# A minibinder against an archaeal pterin-4-alpha-carbinolamine dehydratase

## The starting design and how it sat

The starting design was a helical minibinder of 65 residues, set against a helix and the neighbouring strand of a putative pterin-4-alpha-carbinolamine dehydratase from Archaea. All structures and effects on binding described here were computed, not measured.

Target sequence: MVSELTKMKCKPCEGGVPPLKGEDLQKNLEQVEGWEIIEEHHLVKEWKFPDFKTALEFVNNIGEIAEEQGHHPNIDFTWGKVKISFWTHSIGGLSVNDFIMAAKIDDLEI

Starting binder: SSPEAEEYRRLFQQFLDDPGSTRADFELLAQSADNLAKMQADDPEMVAVFEEYRRRFQEAAAALQ

Co-folded model of the target and the binder:
Amino acid sequence: MVSELTKMKCKPCEGGVPPLKGEDLQKNLEQVEGWEIIEEHHLVKEWKFPDFKTALEFVNNIGEIAEEQGHHPNIDFTWGKVKISFWTHSIGGLSVNDFIMAAKIDDLEI
Amino acid sequence: SSPEAEEYRRLFQQFLDDPGSTRADFELLAQSADNLAKMQADDPEMVAVFEEYRRRFQEAAAALQ
Repeated sequence: MVSELTKMKCKPCEGGVPPLKGEDLQKNLEQVEGWEIIEEHHLVKEWKFPDFKTALEFVNNIGEIAEEQGHHPNIDFTWGKVKISFWTHSIGGLSVNDFIMAAKIDDLEI
Repeated sequence: SSPEAEEYRRLFQQFLDDPGSTRADFELLAQSADNLAKMQADDPEMVAVFEEYRRRFQEAAAALQ
């Protein structure tokens, strides 16, 4: 299924807007690949790379998207593994922006 | 200093000390360190490590001109 999320742009998320829950989370999760939702609070995915330099190039590609969209992940990066976590701090949970970022990252060639 | 911060310092220092590292390698590493610093939630020690090595990689790249 071609994800419509990859075509969307992140928008500023106002405080006081409730985070996505239940069925809305699942509908968005179906549009991305290999991501997990943790405690209905954040979205995570991990990649492995054959070498450190290739992992750094992936990180730089993510950085480009994050700057363009104004929405940065949290990253854990060790020994050729990259773990990306997303949530929207202003609402303390998940917004469509988190899934937009996940979809755009999925679209990267690795 | 946390074990993760010590591990990153060791790894990045290894690239700085490697005579095989090229200017392009240092430019890539500097860009990566900058991006990694921006992706650290509430971890000022880790941010400081990445910012330190961004600077050092930029200097190393310039020195190879």

On the binder's first helix, Tyr8, Leu11, Phe12 and Phe15 covered an aromatic patch formed by target Phe52, Phe77 and Trp79. Its second helix followed the target helix, with a salt bridge at either end: binder Asp25 to target Lys53, and binder Lys38 to target Glu67. In the following loop, binder Met39 lay against target Ile62, Pro73 and Ile75, and shared a backbone hydrogen bond with Ile75.

## The second helix and its adjoining loop

With D25E+L28Q in place, the binder was predicted to bind less well than the starting design. Binder Glu25 kept the salt bridge to target Lys53, but Gln28 gave up the leucine's packing against target Lys53 and Glu57, showing only a backbone hydrogen bond to Asn60. Leucine can rest on the aliphatic stems of charged side chains, and losing that fit may have been the cost.

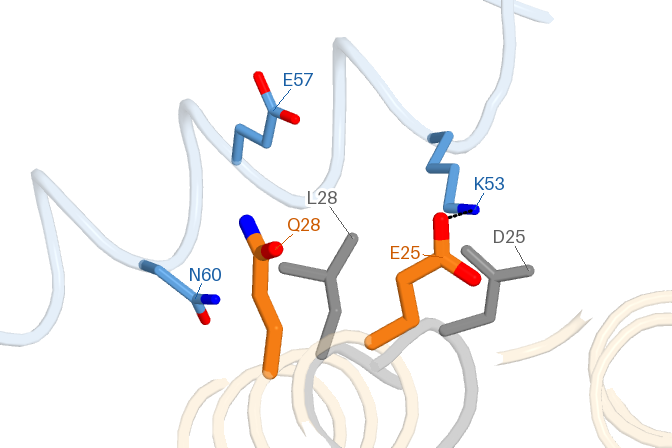
D25E+L28Q near target Lys53, Glu57 and Asn60, with old side chains in gray, new ones in orange and target residues in blue. Throughout, dashed lines are the polar contacts of just the one model drawn; the text counts only contacts that most of the models share.

With Q40N, modelled binding held about steady. Binder Gln40 only grazed target Asn74 and Ile75, and the shorter asparagine grazed Ile75 alone, so there was apparently little to lose. Binder Lys38 picked up a contact with target His72, but the starting design remained the running best.

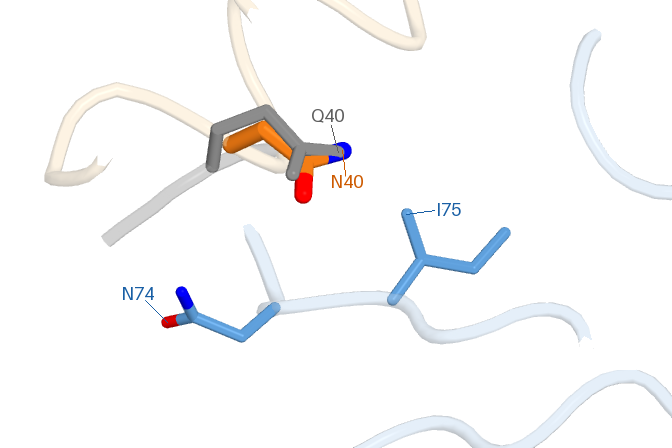
Q40N beside target Asn74 and Ile75.

The computed outlook for L11M+M39V was much poorer. Binder Leu11 had rested on target Phe52 and Trp79, and Met39 on Ile62, Pro73 and Ile75, but the variant could not be placed reliably. A short, branched valine may lack the reach of methionine, although either mutation could have been responsible.

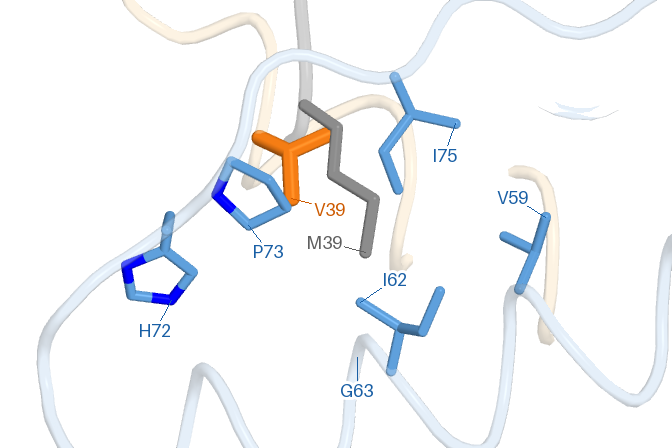
M39V among target Val59, Ile62, Pro73 and Ile75.

## The first helix and the target's strand and helix

The bottom line on E7L+Q31L was essentially unchanged predicted binding. Binder Glu7 had only brushed target Trp79, and Leu7 found no lasting contact. Binder Leu31 lay against target Asn60 much as the glutamine had. The added hydrophobic surface seemed to buy nothing, and the pair was not kept.

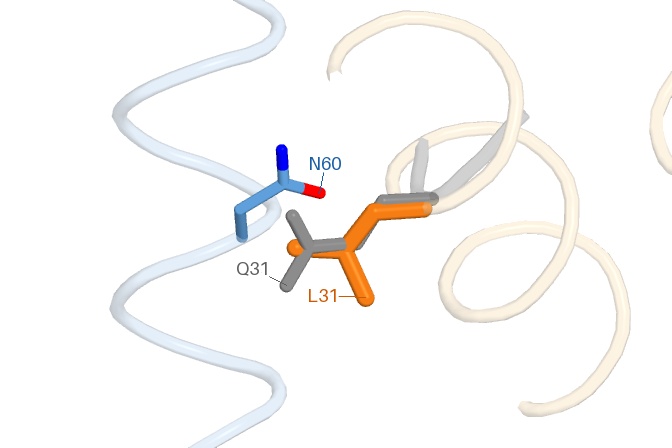
Q31L next to target Asn60.

The next trial introduced E4R+L29F, and the predicted outcome was an improvement. Binder Glu4 had made no steady contact, whereas Arg4 formed a salt bridge with target Asp76. Binder Phe29 settled onto target Leu56, which the leucine had scarcely reached. Both the complementary charge and the larger nonpolar side chain could have helped, and the pair became part of the running best.

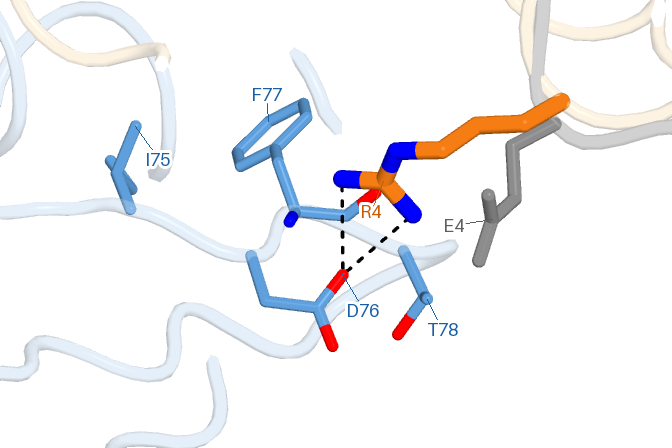
E4R alongside target Ile75, Asp76, Phe77 and Thr78.

With L28E+Q31E added, the binder was expected to bind far worse. Binder Leu28 had leaned on target Lys53 and Glu57, and Gln31 on Asn60, but now no trustworthy pose emerged. This target helix carries Glu57, Glu64 and Glu67, so repulsion of the new carboxylates is a reasonable explanation, along with the lost leucine packing.

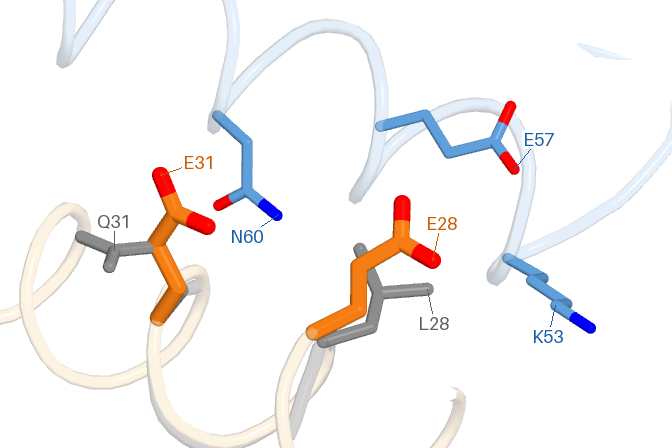
L28E+Q31E near target Lys53, Glu57 and Asn60.

With L28D+K38R, predicted binding weakened sharply, again without a dependable pose. Arginine could in principle have preserved binder Lys38's salt bridge to target Glu67. That makes Asp28 the likelier culprit, as another acid replacing the leucine beside target Glu57, though it was not tested alone.

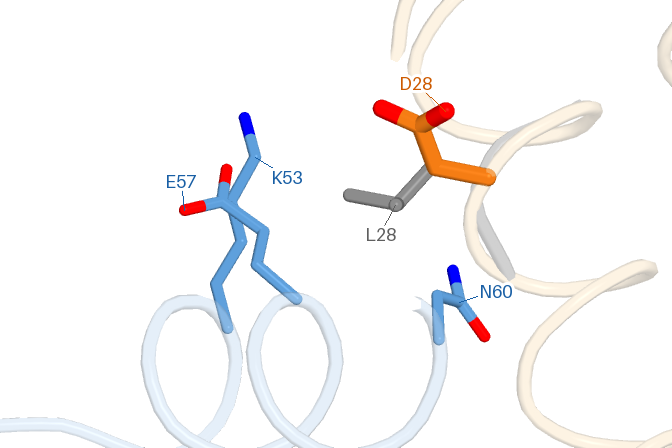
L28D laid onto the earlier design's pose, with target Lys53, Glu57 and Asn60.

For Y8I, the computed outlook was favorable, and the mutation was carried forward. Binder Tyr8 had both packed against target Phe77 and hydrogen bonded to its backbone; Ile8 kept only the packing. Elsewhere, however, binder Arg4 closed onto target Asp76, Leu36 renewed its contact with target Phe77, and Gln40 hydrogen bonded to the backbone of target Ile75. The smaller side chain may have let the binder seat better along the strand, outweighing the lost bond.

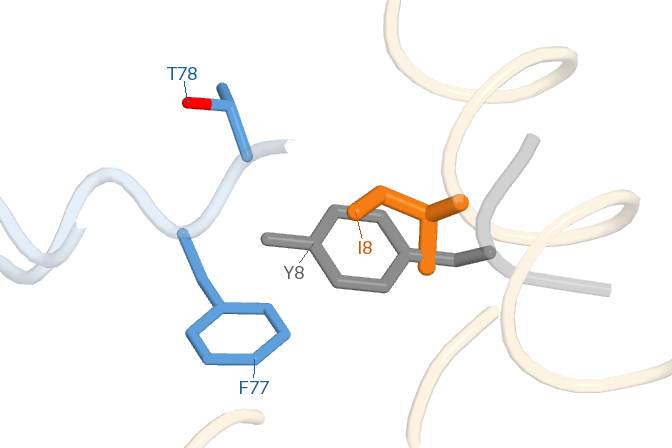
Y8I beside target Phe77 and Thr78.

The verdict on F12Y+D34G was improved predicted binding, and both mutations joined the running best. Binder Tyr12 lay on target Phe52 as the phenylalanine had, and position 34 made no steady contact before or after, so the local contacts do not explain the gain. The wider interface shifted: binder Glu7 gained a hydrogen bond to target Thr78, while Leu28 and Phe29 reached target Leu56 and Phe52, respectively. Binder Leu28 and Ser32 lost some hydrogen bonding to the target helix.

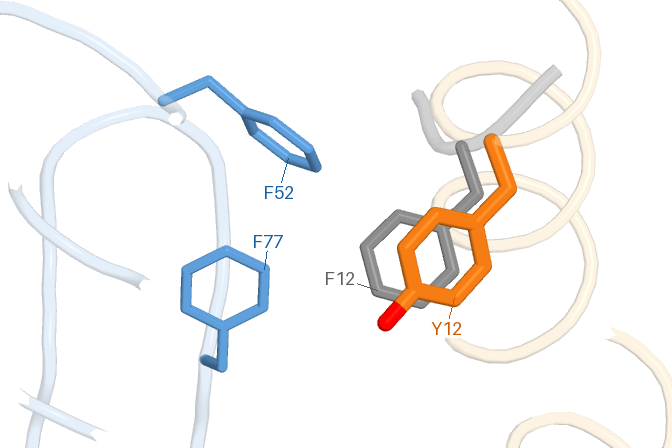
F12Y with target Phe52 and Phe77.

## The loop and the aromatic patch

The binder next received K38L+M39I, and the modelled result was a steep decline. Leu38 could not form the lysine's salt bridge and hardly met target Glu67. Binder Ile39 still touched target Pro73 and Ile75, but lost Ile62 and the backbone hydrogen bond to Ile75. Binder Ala41 also lost its hydrogen bond to target Asn74, suggesting that the loop as a whole had loosened.

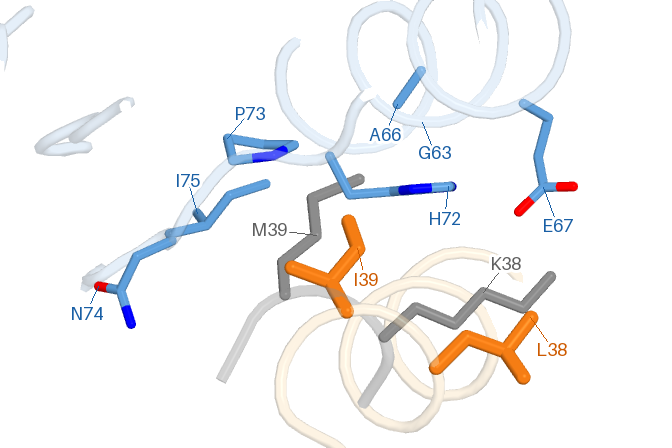
K38L+M39I near target Glu67, Pro73, Asn74 and Ile75.

With L11F in place, the binder was predicted to bind worse. Phe11 contacted target Phe52 and Trp79 just as the leucine had, but its neighbours suffered: binder Tyr12 came off target Phe52, Glu7 lost its bond to target Thr78, and Arg4 no longer packed against target Asp76. The ring was probably bulky enough to displace the first helix.

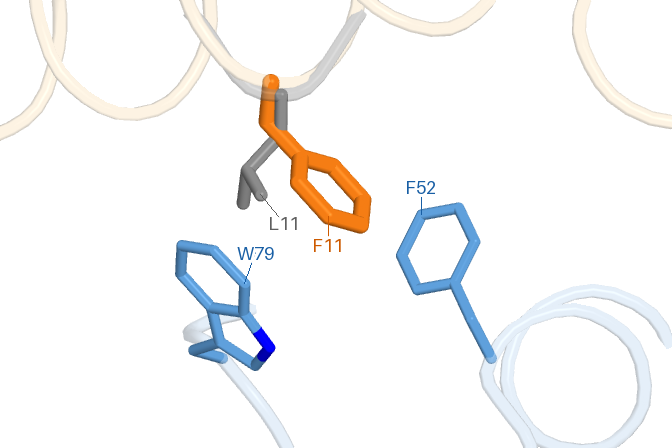
L11F against target Phe52 and Trp79.

With E7Y+A41G, computed binding fell a long way, and the complex could not be modelled with confidence. Binder Glu7 had hydrogen bonded to target Thr78, while Ala41 had nestled against target Asn74 and Trp87. Glycine removes that methyl group and makes a loop more flexible, and tyrosine adds bulk by the strand; either might have done the damage.

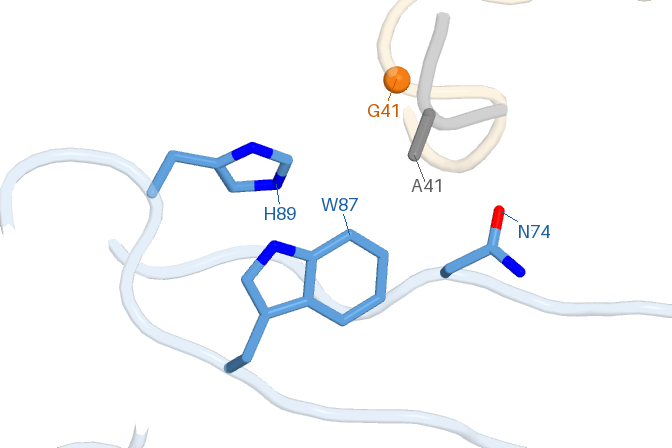
A41G overlaid on the earlier design's pose, with target Asn74, Trp87 and His89.

The predicted outlook for F29Y+M39K was strongly negative, with no convincing placement of the binder. Phe29 had lain against target Phe52, Lys53 and Leu56, and binder Met39 in its nonpolar site by target Ile75. The mutations brought a hydroxyl and a charge to these sites, both presumably costly to strip of water.

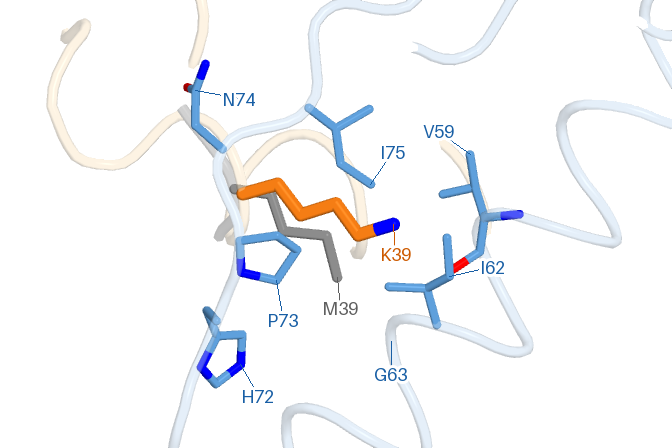
M39K superposed on the earlier design's pose, among target Val59, Ile62, Pro73 and Ile75.

Q31T+L36M came out with much poorer predicted binding. Binder Gln31 had hydrogen bonded to target Asn60, which the shorter threonine barely reached. Binder Met36 kept the leucine's target partners, Val59, Ile75 and Phe77, yet Glu7 lost its bond to target Thr78 and Phe29 left target Lys53. Since leucine had earlier been tolerated at position 31, the missing bond to Asn60 seems insufficient as the whole explanation.

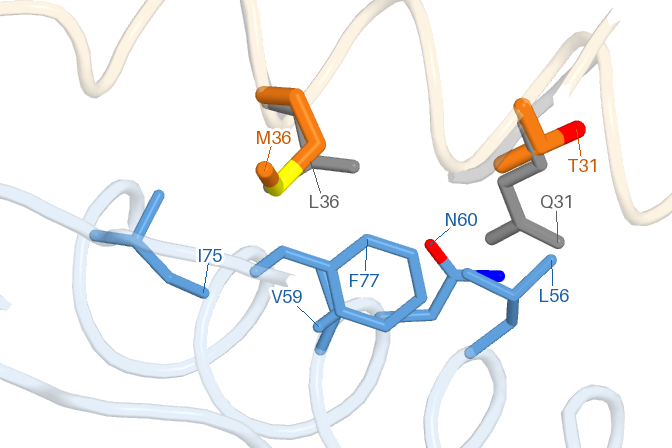
Q31T+L36M with target Val59, Asn60, Ile75 and Phe77.

A single mutation, M39E, followed, and the predicted outcome was a severe decline. No reliable pose was found, and here the effect belonged to binder position 39 alone. The methionine's surroundings, target Ile62, Pro73 and Ile75, probably offered a carboxylate nothing to compensate for burial.

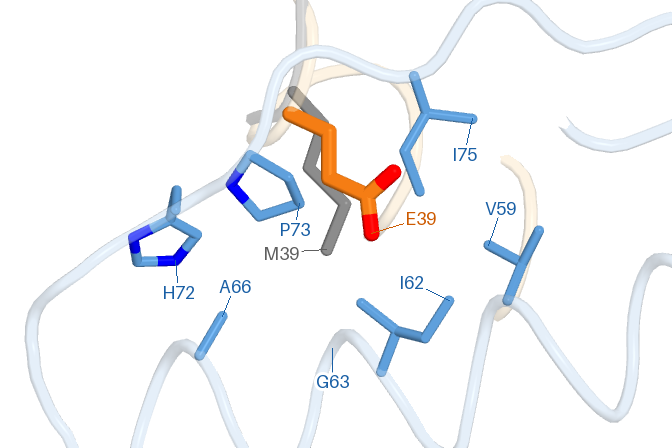
M39E laid onto the earlier design's pose, near target Ile62, Ala66, Pro73 and Ile75.

Carrying S32A+M39F, the binder was expected to bind less well. Ala32 reproduced the serine's contacts with target Leu56 and Asn60. Binder Phe39 kept the backbone bond to target Ile75 and touched Gly63, His72, Pro73 and Ile75, though not Ile62. Binder Arg4 and Glu7 lost hydrogen bonds to the target strand, so the ring may have fitted only at the first helix's expense.

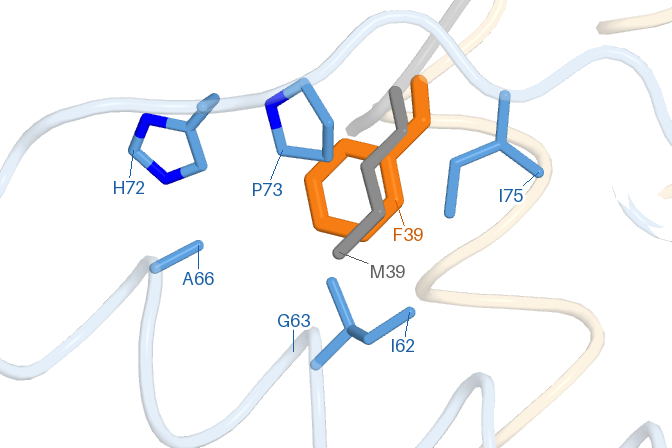
M39F among target Ile62, Gly63, His72, Pro73 and Ile75.

With L11F+M39S, modelled binding weakened greatly. Binder Phe11 again met target Phe52 and Trp79, and Arg4 and Glu7 again lost contacts. Binder Ser39 retained the backbone bond and touched target Asn74 and Ile75, but no longer Ile62 or Pro73. Because L11F alone had cost less, the serine apparently added harm, implying that the backbone bond could not substitute for side-chain packing.

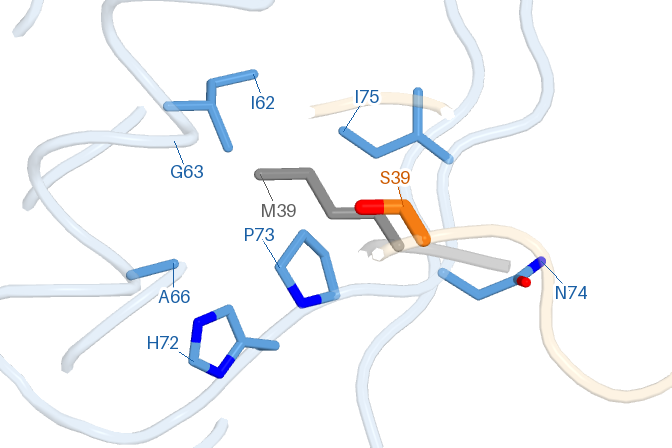
M39S near target Ile62, Pro73, Asn74 and Ile75.

## The middle of the target helix

For N35H+F50Y, the computed outlook was positive, and both mutations were kept. Binder Asn35 had hydrogen bonded to target Asn60; His35 instead lay across Asn60, Gly63 and Glu64. Glycine leaves an open spot on a helix, which may suit a flat ring. Binder Gln31 gained a hydrogen bond to target Glu64, and Met39 exchanged target Ile62 for Gly63. On the binder's third helix, Tyr50 just brushed target Phe77, where Phe50 had made no steady contact. His35 looks the likelier contributor, but the two were not separated.

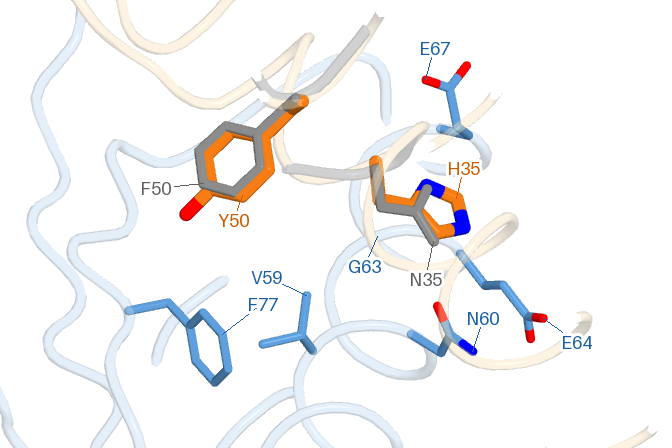
N35H+F50Y with target Asn60, Gly63, Glu64 and Phe77.

## The whole interface

The best design overall carried E4R+Y8I+F12Y+L29F+D34G+N35H+F50Y. Its interface was confidently modelled, and its predicted binding was far better than that of the starting design.

Final binder: SSPRAEEIRRLYQQFLDDPGSTRADFELFAQSAGHLAKMQADDPEMVAVYEEYRRRFQEAAAALQ

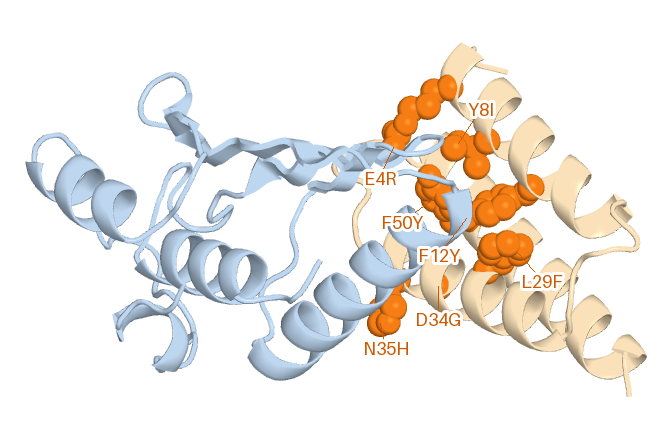
The final complex, with the target in pale blue, the binder in pale orange and side chains that differ from the start as orange spheres.

Along the target strand, the predictions favor an unbranched, nonpolar methionine at binder position 39, packed against target Pro73 and Ile75 and backbone bonded to Ile75. Every variant that replaced it fared worse, although only glutamate was tested alone. Nearby, the best design retained Leu36 against target Val59, Ile75 and Phe77, and Ala41 against target Asn74 and Trp87.

At the aromatic patch, the predictions favor medium-sized aliphatic residues at binder positions 8 and 11, with the rings at 12, 15 and 29 gathered around target Phe52. Along the target helix, they favor leucine at binder position 28 and, less certainly, histidine at 35. Complementary charges border this core: binder Arg4, Asp25 and Lys38 face target Asp76, Lys53 and Glu67, respectively.

The things to avoid, on these predictions, are charged, short or beta-branched residues at binder position 39, extra bulk at 8 or 11, and probably polar or acidic residues at 28, beside target Glu57.